# A minibinder against a dinitrogenase iron-molybdenum cofactor biosynthesis domain

A loop cysteine, flanked by acidic and basic side chains, marks this site on a dinitrogenase iron-molybdenum cofactor biosynthesis domain-containing protein from Bacillota. Nothing was tested at the bench, so every structure and effect on binding here is a model's prediction.

Target sequence: MNIAVAADGQNLNSEVSEQFNSCNYLLIVNMNNSNIIAIKNGDDLSEEKLANEVINYDCEAIITGKLNSTAFEILTAACVTRYFGVGYSVETALNLMEQQLLKYIKNPEGTDKCEGHHHKH

Starting binder, 67 residues: SLILERIKKTAIDLFAEFRKKYAGETLSSVRIRVFKEARKRFPLEPEDDIHKIVMKQYEELKALLAQ

Predicted structure:
Amino acid sequence: MNIAVAADGQNLNSEVSEQFNSCNYLLIVNMNNSNIIAIKNGDDLSEEKLANEVINYDCEAIITGKLNSTAFEILTAACVTRYFGVGYSVETALNLMEQQLLKYIKNPEGTDKCEGHHHKH
Amino acid sequence: SLILERIKKTAIDLFAEFRKKYAGETLSSVRIRVFKEARKRFPLEPEDDIHKIVMKQYEELKALLAQ
Repeated sequence: MNIAVAADGQNLNSEVSEQFNSCNYLLIVNMNNSNIIAIKNGDDLSEEKLANEVINYDCEAIITGKLNSTAFEILTAACVTRYFGVGYSVETALNLMEQQLLKYIKNPEGTDKCEGHHHKH
Repeated sequence: SLILERIKKTAIDLFAEFRKKYAGETLSSVRIRVFKEARKRFPLEPEDDIHKIVMKQYEELKALLAQ
């Protein structure tokens, strides 16, 4: 099972990023063998491209900070579960997710206030 | 409602199936897989309603296995 983590560094001691689109690295953590792939969030990566990497690695969930509407919609459409992990290291956030102690991200941190199950066009 | 009962039956069946298919994984990991698959099967239903049903079935199964 692969879990994505938006992080400020490349390893388990790194902090979860406060915002998805401004993370330093997207980490792909294999929960079966603890292998980590670190994807650097460079200047040429858009929020959309970063969200697509989560999908490309078949992640079941992501641990992150704030999600804007673009990333939220891409991840939700792919049925990726989203957890809020700000204030924790990557390792601690993964353990809290396993214990069902992380908040589930239900809504984007954007300006769109159409909450009542508004259908996409 | 009838749709919520269908989601519940699906979640129960998926837990049974995925516990066997992913026998090396924790029950919490299996729950994440069940939630993803249930959303795929019920794409018109609110994600939060599916999440609540899956979590309830997870908690019941977890309690049963702890006996």

The binder met the target mainly through helices 2 and 3. Each candidate was made from the best design so far and compared with it. All mutations are in the binder.

## The surface around the target's Cys79

The first candidate combined Lys36Ser in helix 2 with Glu47Lys in helix 3, and predicted binding was sharply reduced. Lys36 had lain against the target's Glu60 and Cys79, forming a salt bridge with the glutamate. Glu47 had paired with target Arg82 and hydrogen-bonded to Tyr104. The candidate had no reliable placement, plausibly because both charge pairs were removed, though their shares could not be separated.

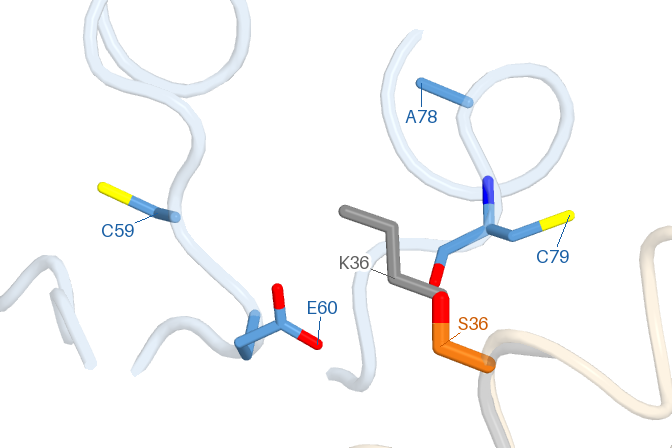
Lys36Ser laid onto the earlier pose, with the old side chain gray, the new one orange, and target Cys59, Glu60, Ala78 and Cys79 blue. These views use one predicted model apiece and draw its polar contacts as dashes; some don't hold up in repeat predictions, and the text doesn't count them.

Arg39Leu, in helix 2, caused a large decrease in predicted affinity. The arginine had rested on the target's Cys79, close to the like charge of Arg82. Leucine might have been expected to relieve that repulsion, yet no dependable complex emerged. The arginine's reach or polar tip apparently mattered more.

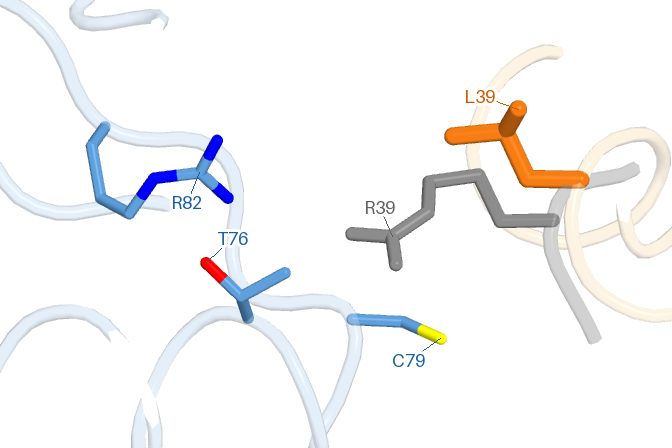
Arg39Leu laid onto the earlier pose, near target Thr76, Cys79 and Arg82.

With Phe35His, also in helix 2, predicted binding was essentially unchanged. Phenylalanine had touched the target's Thr81 and Tyr104, whereas the smaller, more polar histidine met Cys79 in a different binding pose. The rearrangement brought no advantage, and the starting design was kept.

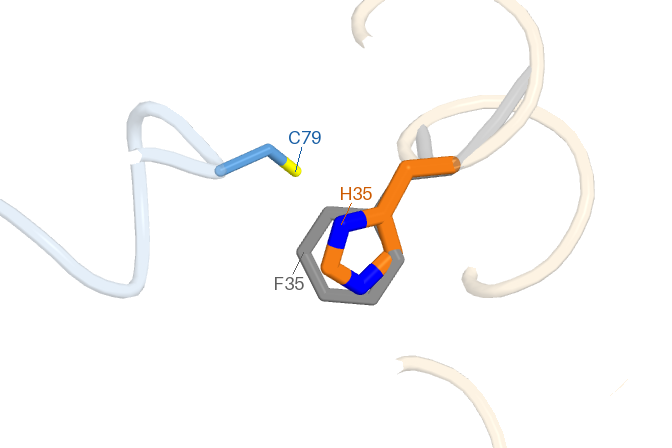
Phe35His beside target Cys79, with the old binder laid onto the new pose.

## Helix 2 and the target's Met1 and Glu60

The helix 2 pair Arg33Leu and Lys40Met was computed to be strongly unfavorable. Arg33 had lain along the target's Met1 and Glu60, making a salt bridge to the latter, while Lys40 had touched Cys79. The model could not place this candidate with confidence. Hydrophobic side chains cannot replace an ion pair, which may explain the result, but neither mutation was tested alone.

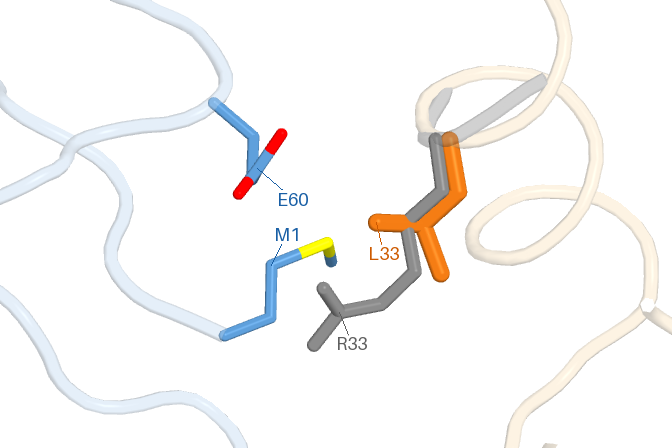
Arg33Leu with target Met1 and Glu60.

The modelled interface deteriorated badly with Ile32Val in helix 2 and Pro46Arg in the following loop. Ile32 had nestled against the target's Met1, Glu60 and Met97, while Pro46 had no persistent contact. No convincing pose remained. Valine may have underfilled the largely nonpolar patch, or losing proline may have loosened the loop.

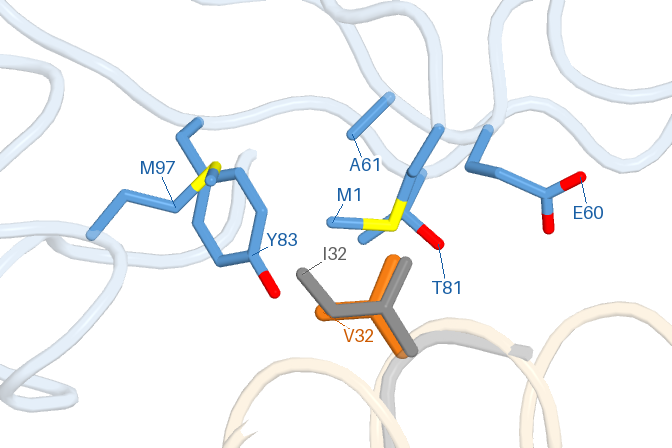
Ile32Val among target Met1, Glu60, Ala61, Thr81, Tyr83 and Met97.

## Helix 3 and the helix 2 face near the target's Thr81

Lys52Glu, in helix 3, improved predicted binding and gave the new best design so far. Neither residue touched the target consistently, so the contacts did not explain the gain. The charge reversal may have acted through the binder's own stability or longer-range electrostatics.

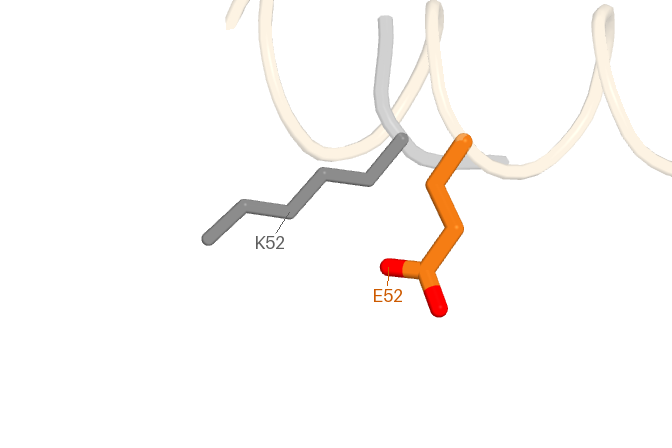
Lys52Glu, with no target residue close enough to be drawn.

When Arg33Glu and Phe35Arg were made together in helix 2, predicted affinity decreased steeply. Arg33 had paired with the target's Glu60, and Phe35 had leaned on Thr81. The candidate lacked a trustworthy pose. An acid facing Glu60 was a likely problem, although the new charge at position 35 could also have contributed.

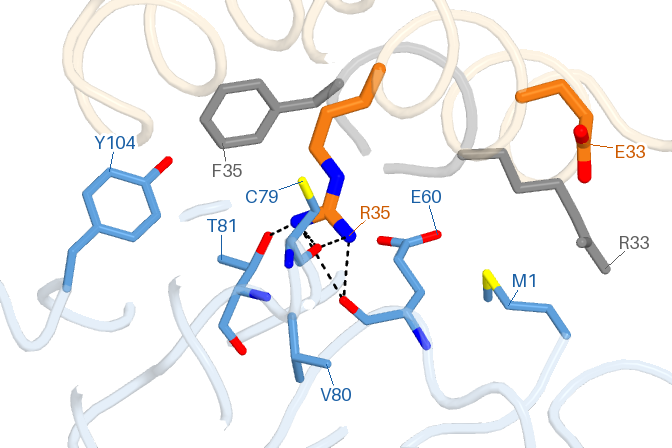
Phe35Arg and Arg33Glu with target Met1, Glu60, Cys79, Thr81 and Tyr104.

The modelled interface improved with Phe35Leu, which was carried forward. Where phenylalanine had pressed on the target's Thr81, leucine only grazed Thr81 and Tyr104. Binder Arg31 gained a hydrogen bond to Tyr104, and binder His51 settled against that ring. Meanwhile, binder Glu47 lost its contacts with Tyr104, and Arg39 lost a hydrogen bond to Thr81. Removing the aromatic ring may have let the neighbors fit better, as leucine itself contributed little contact.

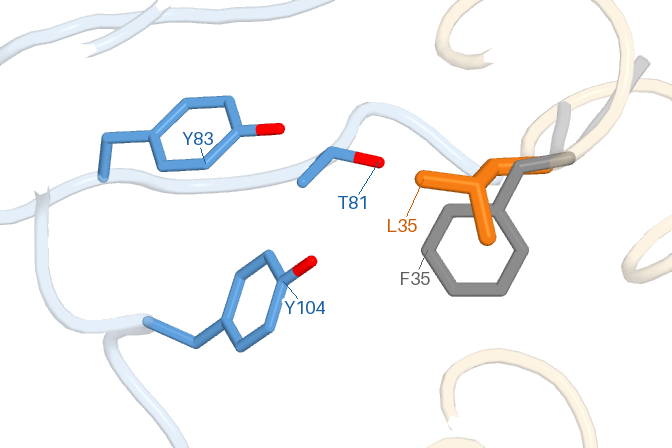
Phe35Leu near target Thr81, Tyr83 and Tyr104.

## The region around the target's Arg82 and Tyr104

Glu47Gln, in helix 3, greatly reduced predicted binding. The glutamate's salt bridge to target Arg82 disappeared, and glutamine merely brushed Thr76. Binder Arg31 also lost its hydrogen bond to Tyr104. Because glutamine keeps nearly the same shape without the charge, this was good evidence that position 47 needed an acid.

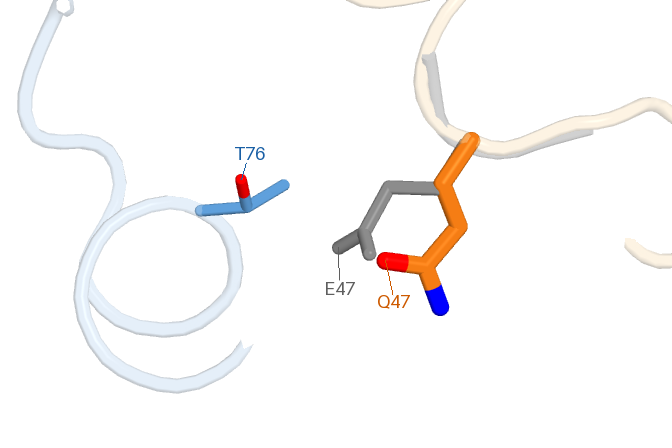
Glu47Gln near target Thr76, with the old binder laid onto the new pose.

Arg39Ala in helix 2, together with Glu52Leu in helix 3, was computed to be highly unfavorable. Arg39 had covered the target's Cys79, Glu52 had made no lasting contact, and the candidate could not be positioned reliably. Alanine was probably too short for the cysteine, but the pair also removed the glutamate that had helped earlier.

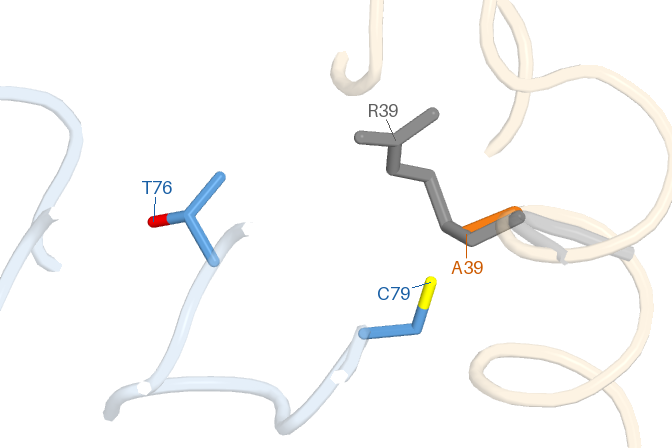
Arg39Ala laid onto the earlier pose, near target Thr76 and Cys79.

His51Asn, in helix 3, left predicted affinity about the same and was not kept. Asparagine lay against the target's Tyr104 as histidine had, suggesting that this contact did not require a ring. Binder Arg39 gained packing and a hydrogen bond with target Thr81, without any overall benefit.

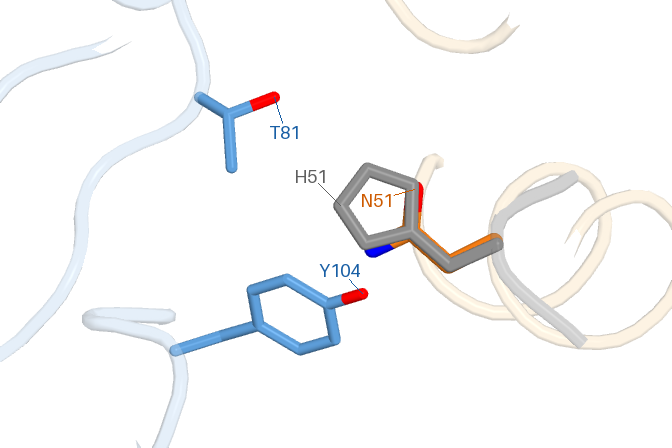
His51Asn with target Thr81 and Tyr104.

Leu44Gln, in the loop between helices 2 and 3, was computed to be neutral and was also left behind. Neither side chain engaged the target steadily, consistent with a position that tolerated either polarity.

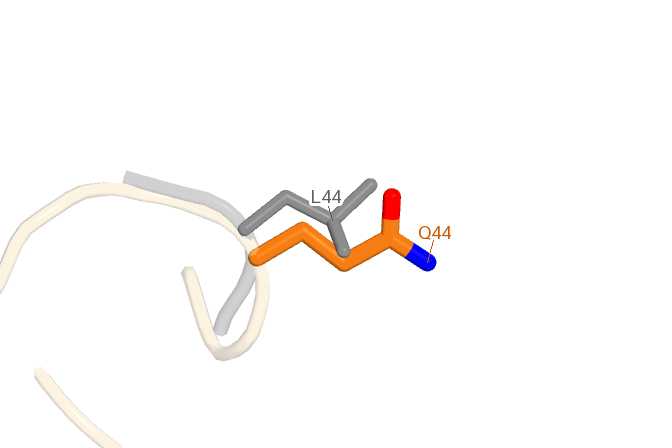
Leu44Gln, with no target residue near enough to be shown.

## The target's Asp58 and Cys79 loops

Predicted affinity increased with Asp13Glu in helix 1 and Arg39Lys in helix 2, and both entered the best design so far. Position 13 made no regular target contact before or after. Lys39 kept the contact with the target's Cys79 and hydrogen-bonded to Thr81, despite lying near Arg82. Lysine may have fitted this spot better, or glutamate, which favors helices more than aspartate does, may have steadied the binder. Neither mutation could be credited alone.

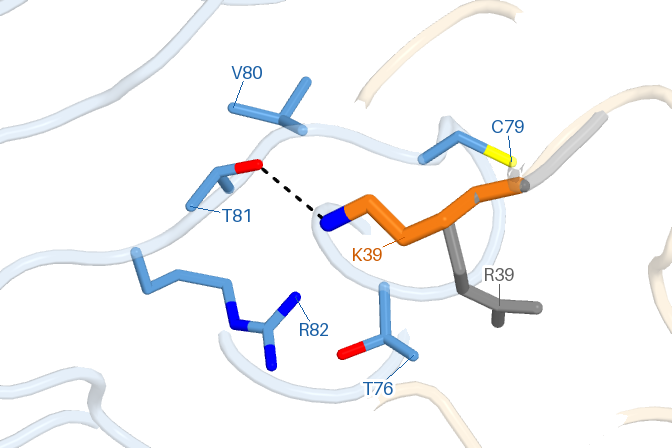
Arg39Lys with target Thr76, Cys79, Val80, Thr81 and Arg82.

Lys36Arg, in helix 2, made no appreciable difference to predicted binding and was not retained. By this stage Lys36 formed a salt bridge with the target's Asp58, hydrogen-bonded to the Cys59 backbone, and lay against Glu60 and Cys79. Arginine preserved all this and added a bond to the Ala78 backbone, while binder Ser29 gained one to target Glu98. Either long, basic side chain seemed to suit these acids and backbone carbonyls.

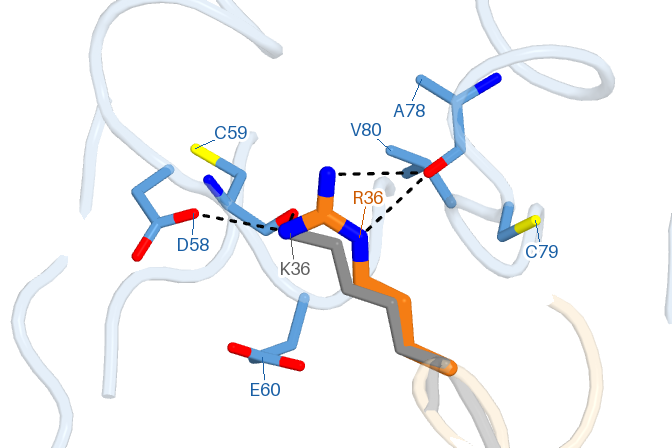
Lys36Arg with target Asp58, Cys59, Glu60, Ala78, Cys79 and Val80.

With Lys39Leu, the modelled interface deteriorated severely. Lysine had offered a hydrocarbon stem to the target's Cys79 and a hydrogen bond to Thr81, and with leucine no credible pose was found. This echoed Arg39Leu and suggested that the position needed length and a polar, probably basic, tip.

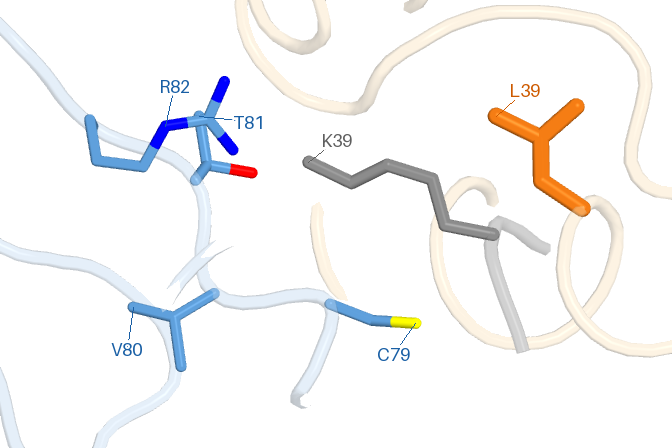
Lys39Leu laid onto the earlier pose, near target Cys79, Val80, Thr81 and Arg82.

## The front of helix 2 and the surrounding charges

Arg31Tyr with Ile32Arg, both in helix 2, reduced predicted binding by a wide margin. Arg31 had rested on the target's Gln100, and Ile32 on Met1, Glu60 and Met97. The binder shifted to another pose, with Tyr31 touching Glu60 and hydrogen-bonding to Thr81, and Arg32 bonding to the side chain and backbone of target Asp58. These polar contacts apparently did not compensate for the original fit, though either mutation could have driven the shift.

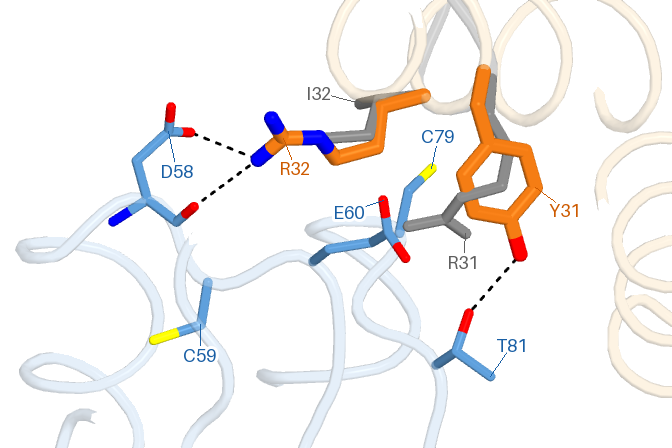
Ile32Arg and Arg31Tyr near target Asp58, Glu60, Cys79 and Thr81, with the old binder laid onto the new pose.

A large decrease in predicted affinity followed Arg33Asp in helix 2 and Glu47Ile in helix 3. The original residues had formed salt bridges with the target's Glu60 and Arg82, respectively. Their replacements could make neither, and the binder's placement became uncertain. The result agreed with Glu47Gln but did not isolate position 33.

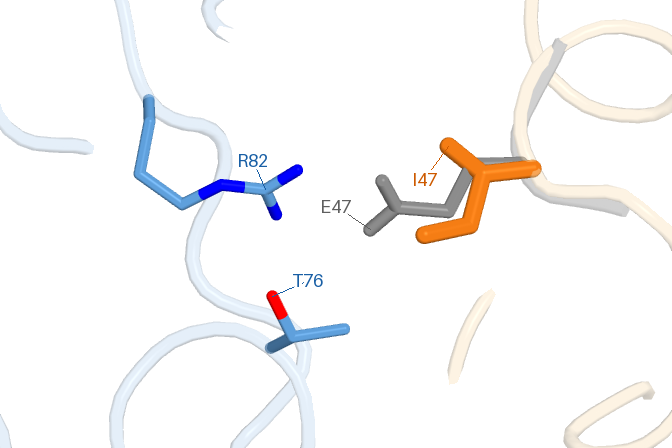
Glu47Ile laid onto the earlier pose, near target Thr76 and Arg82.

Glu25Asn in the loop before helix 2, combined with Ser29Phe in that helix, was computed to be very unfavorable. Asn25 kept the glutamate's hydrogen bond to target Asn32 but lost its packing there. Phe29 extended serine's contact with target Met1 to include Met31 and Glu98. The contacts did not clearly explain the decline, although the ring may have crowded this edge of the site.

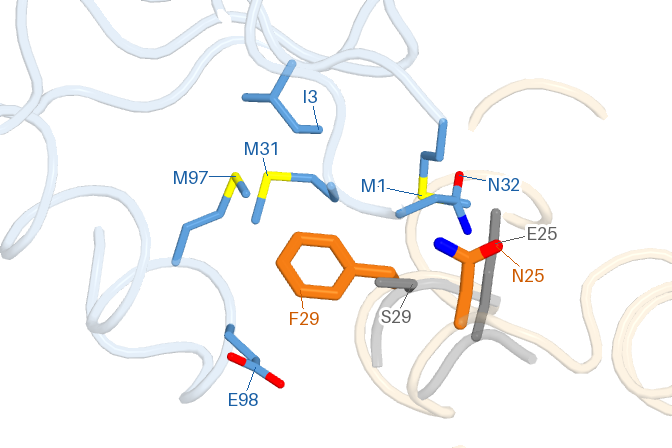
Ser29Phe and Glu25Asn with target Met1, Met31, Asn32, Met97 and Glu98.

Arg33Lys, in helix 2, reduced predicted binding drastically despite preserving the charge. Arginine had lain across the target's Met1 and Glu60 and formed a salt bridge with Glu60. Lysine held no stable contact, and the pose changed. Arginine's longer reach and flat guanidinium group therefore seemed to matter, in keeping with the other candidates that replaced it.

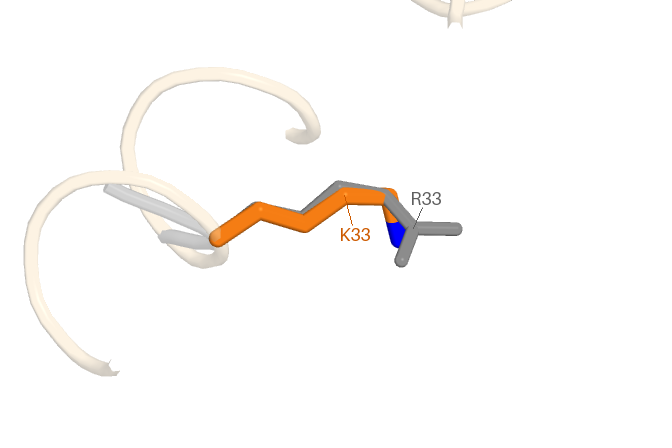
Arg33Lys with the old binder laid onto the new pose and no target residue close enough to be drawn.

## The resulting design

The best design overall carried Asp13Glu, Phe35Leu, Arg39Lys and Lys52Glu. Its predicted binding was greatly improved over the start, and its interface was modelled with confidence.

Final sequence: SLILERIKKTAIELFAEFRKKYAGETLSSVRIRVLKEAKKRFPLEPEDDIHEIVMKQYEELKALLAQ

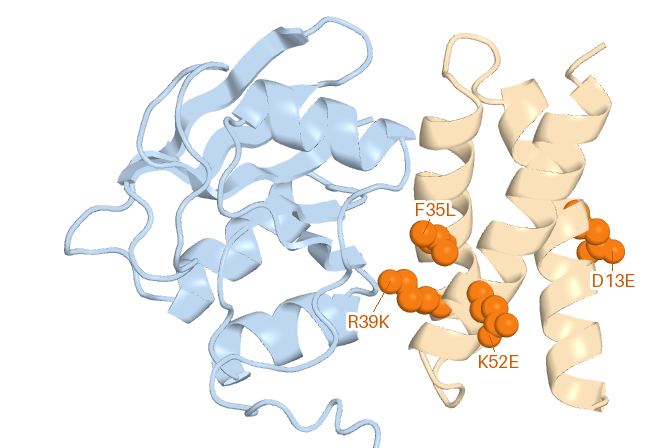
The whole final complex, with the target pale blue, the binder pale orange, and side chains that differ from the start as orange spheres.

## What the target wants from a binder

The predictions favored arginine specifically at binder position 33, against the target's Met1 and Glu60, and glutamate at 47, opposite Arg82. They favored a long, basic residue at 39, over target Cys79 and Thr81, and accepted lysine or arginine at 36, beside target Asp58. Leucine was preferred to phenylalanine at 35. Away from the contacts, glutamate was favored over lysine at 52, while Glu13 improved the prediction only as part of a pair.

Binder Ile32 on the target's methionines and a small residue at 29 appeared worth keeping, although that evidence came from paired mutations. Binder Thr26, Ser28 and Tyr58 held target Glu98 and Gln100, and Asp48 paired with target Lys106, but none of these positions was varied.

The predictions argued against neutralizing position 47, placing leucine at 39, or replacing Arg33, even with lysine. Extra contacts alone did not reliably improve predicted binding, and the better designs all kept complementary charges facing the target's Glu60 and Arg82.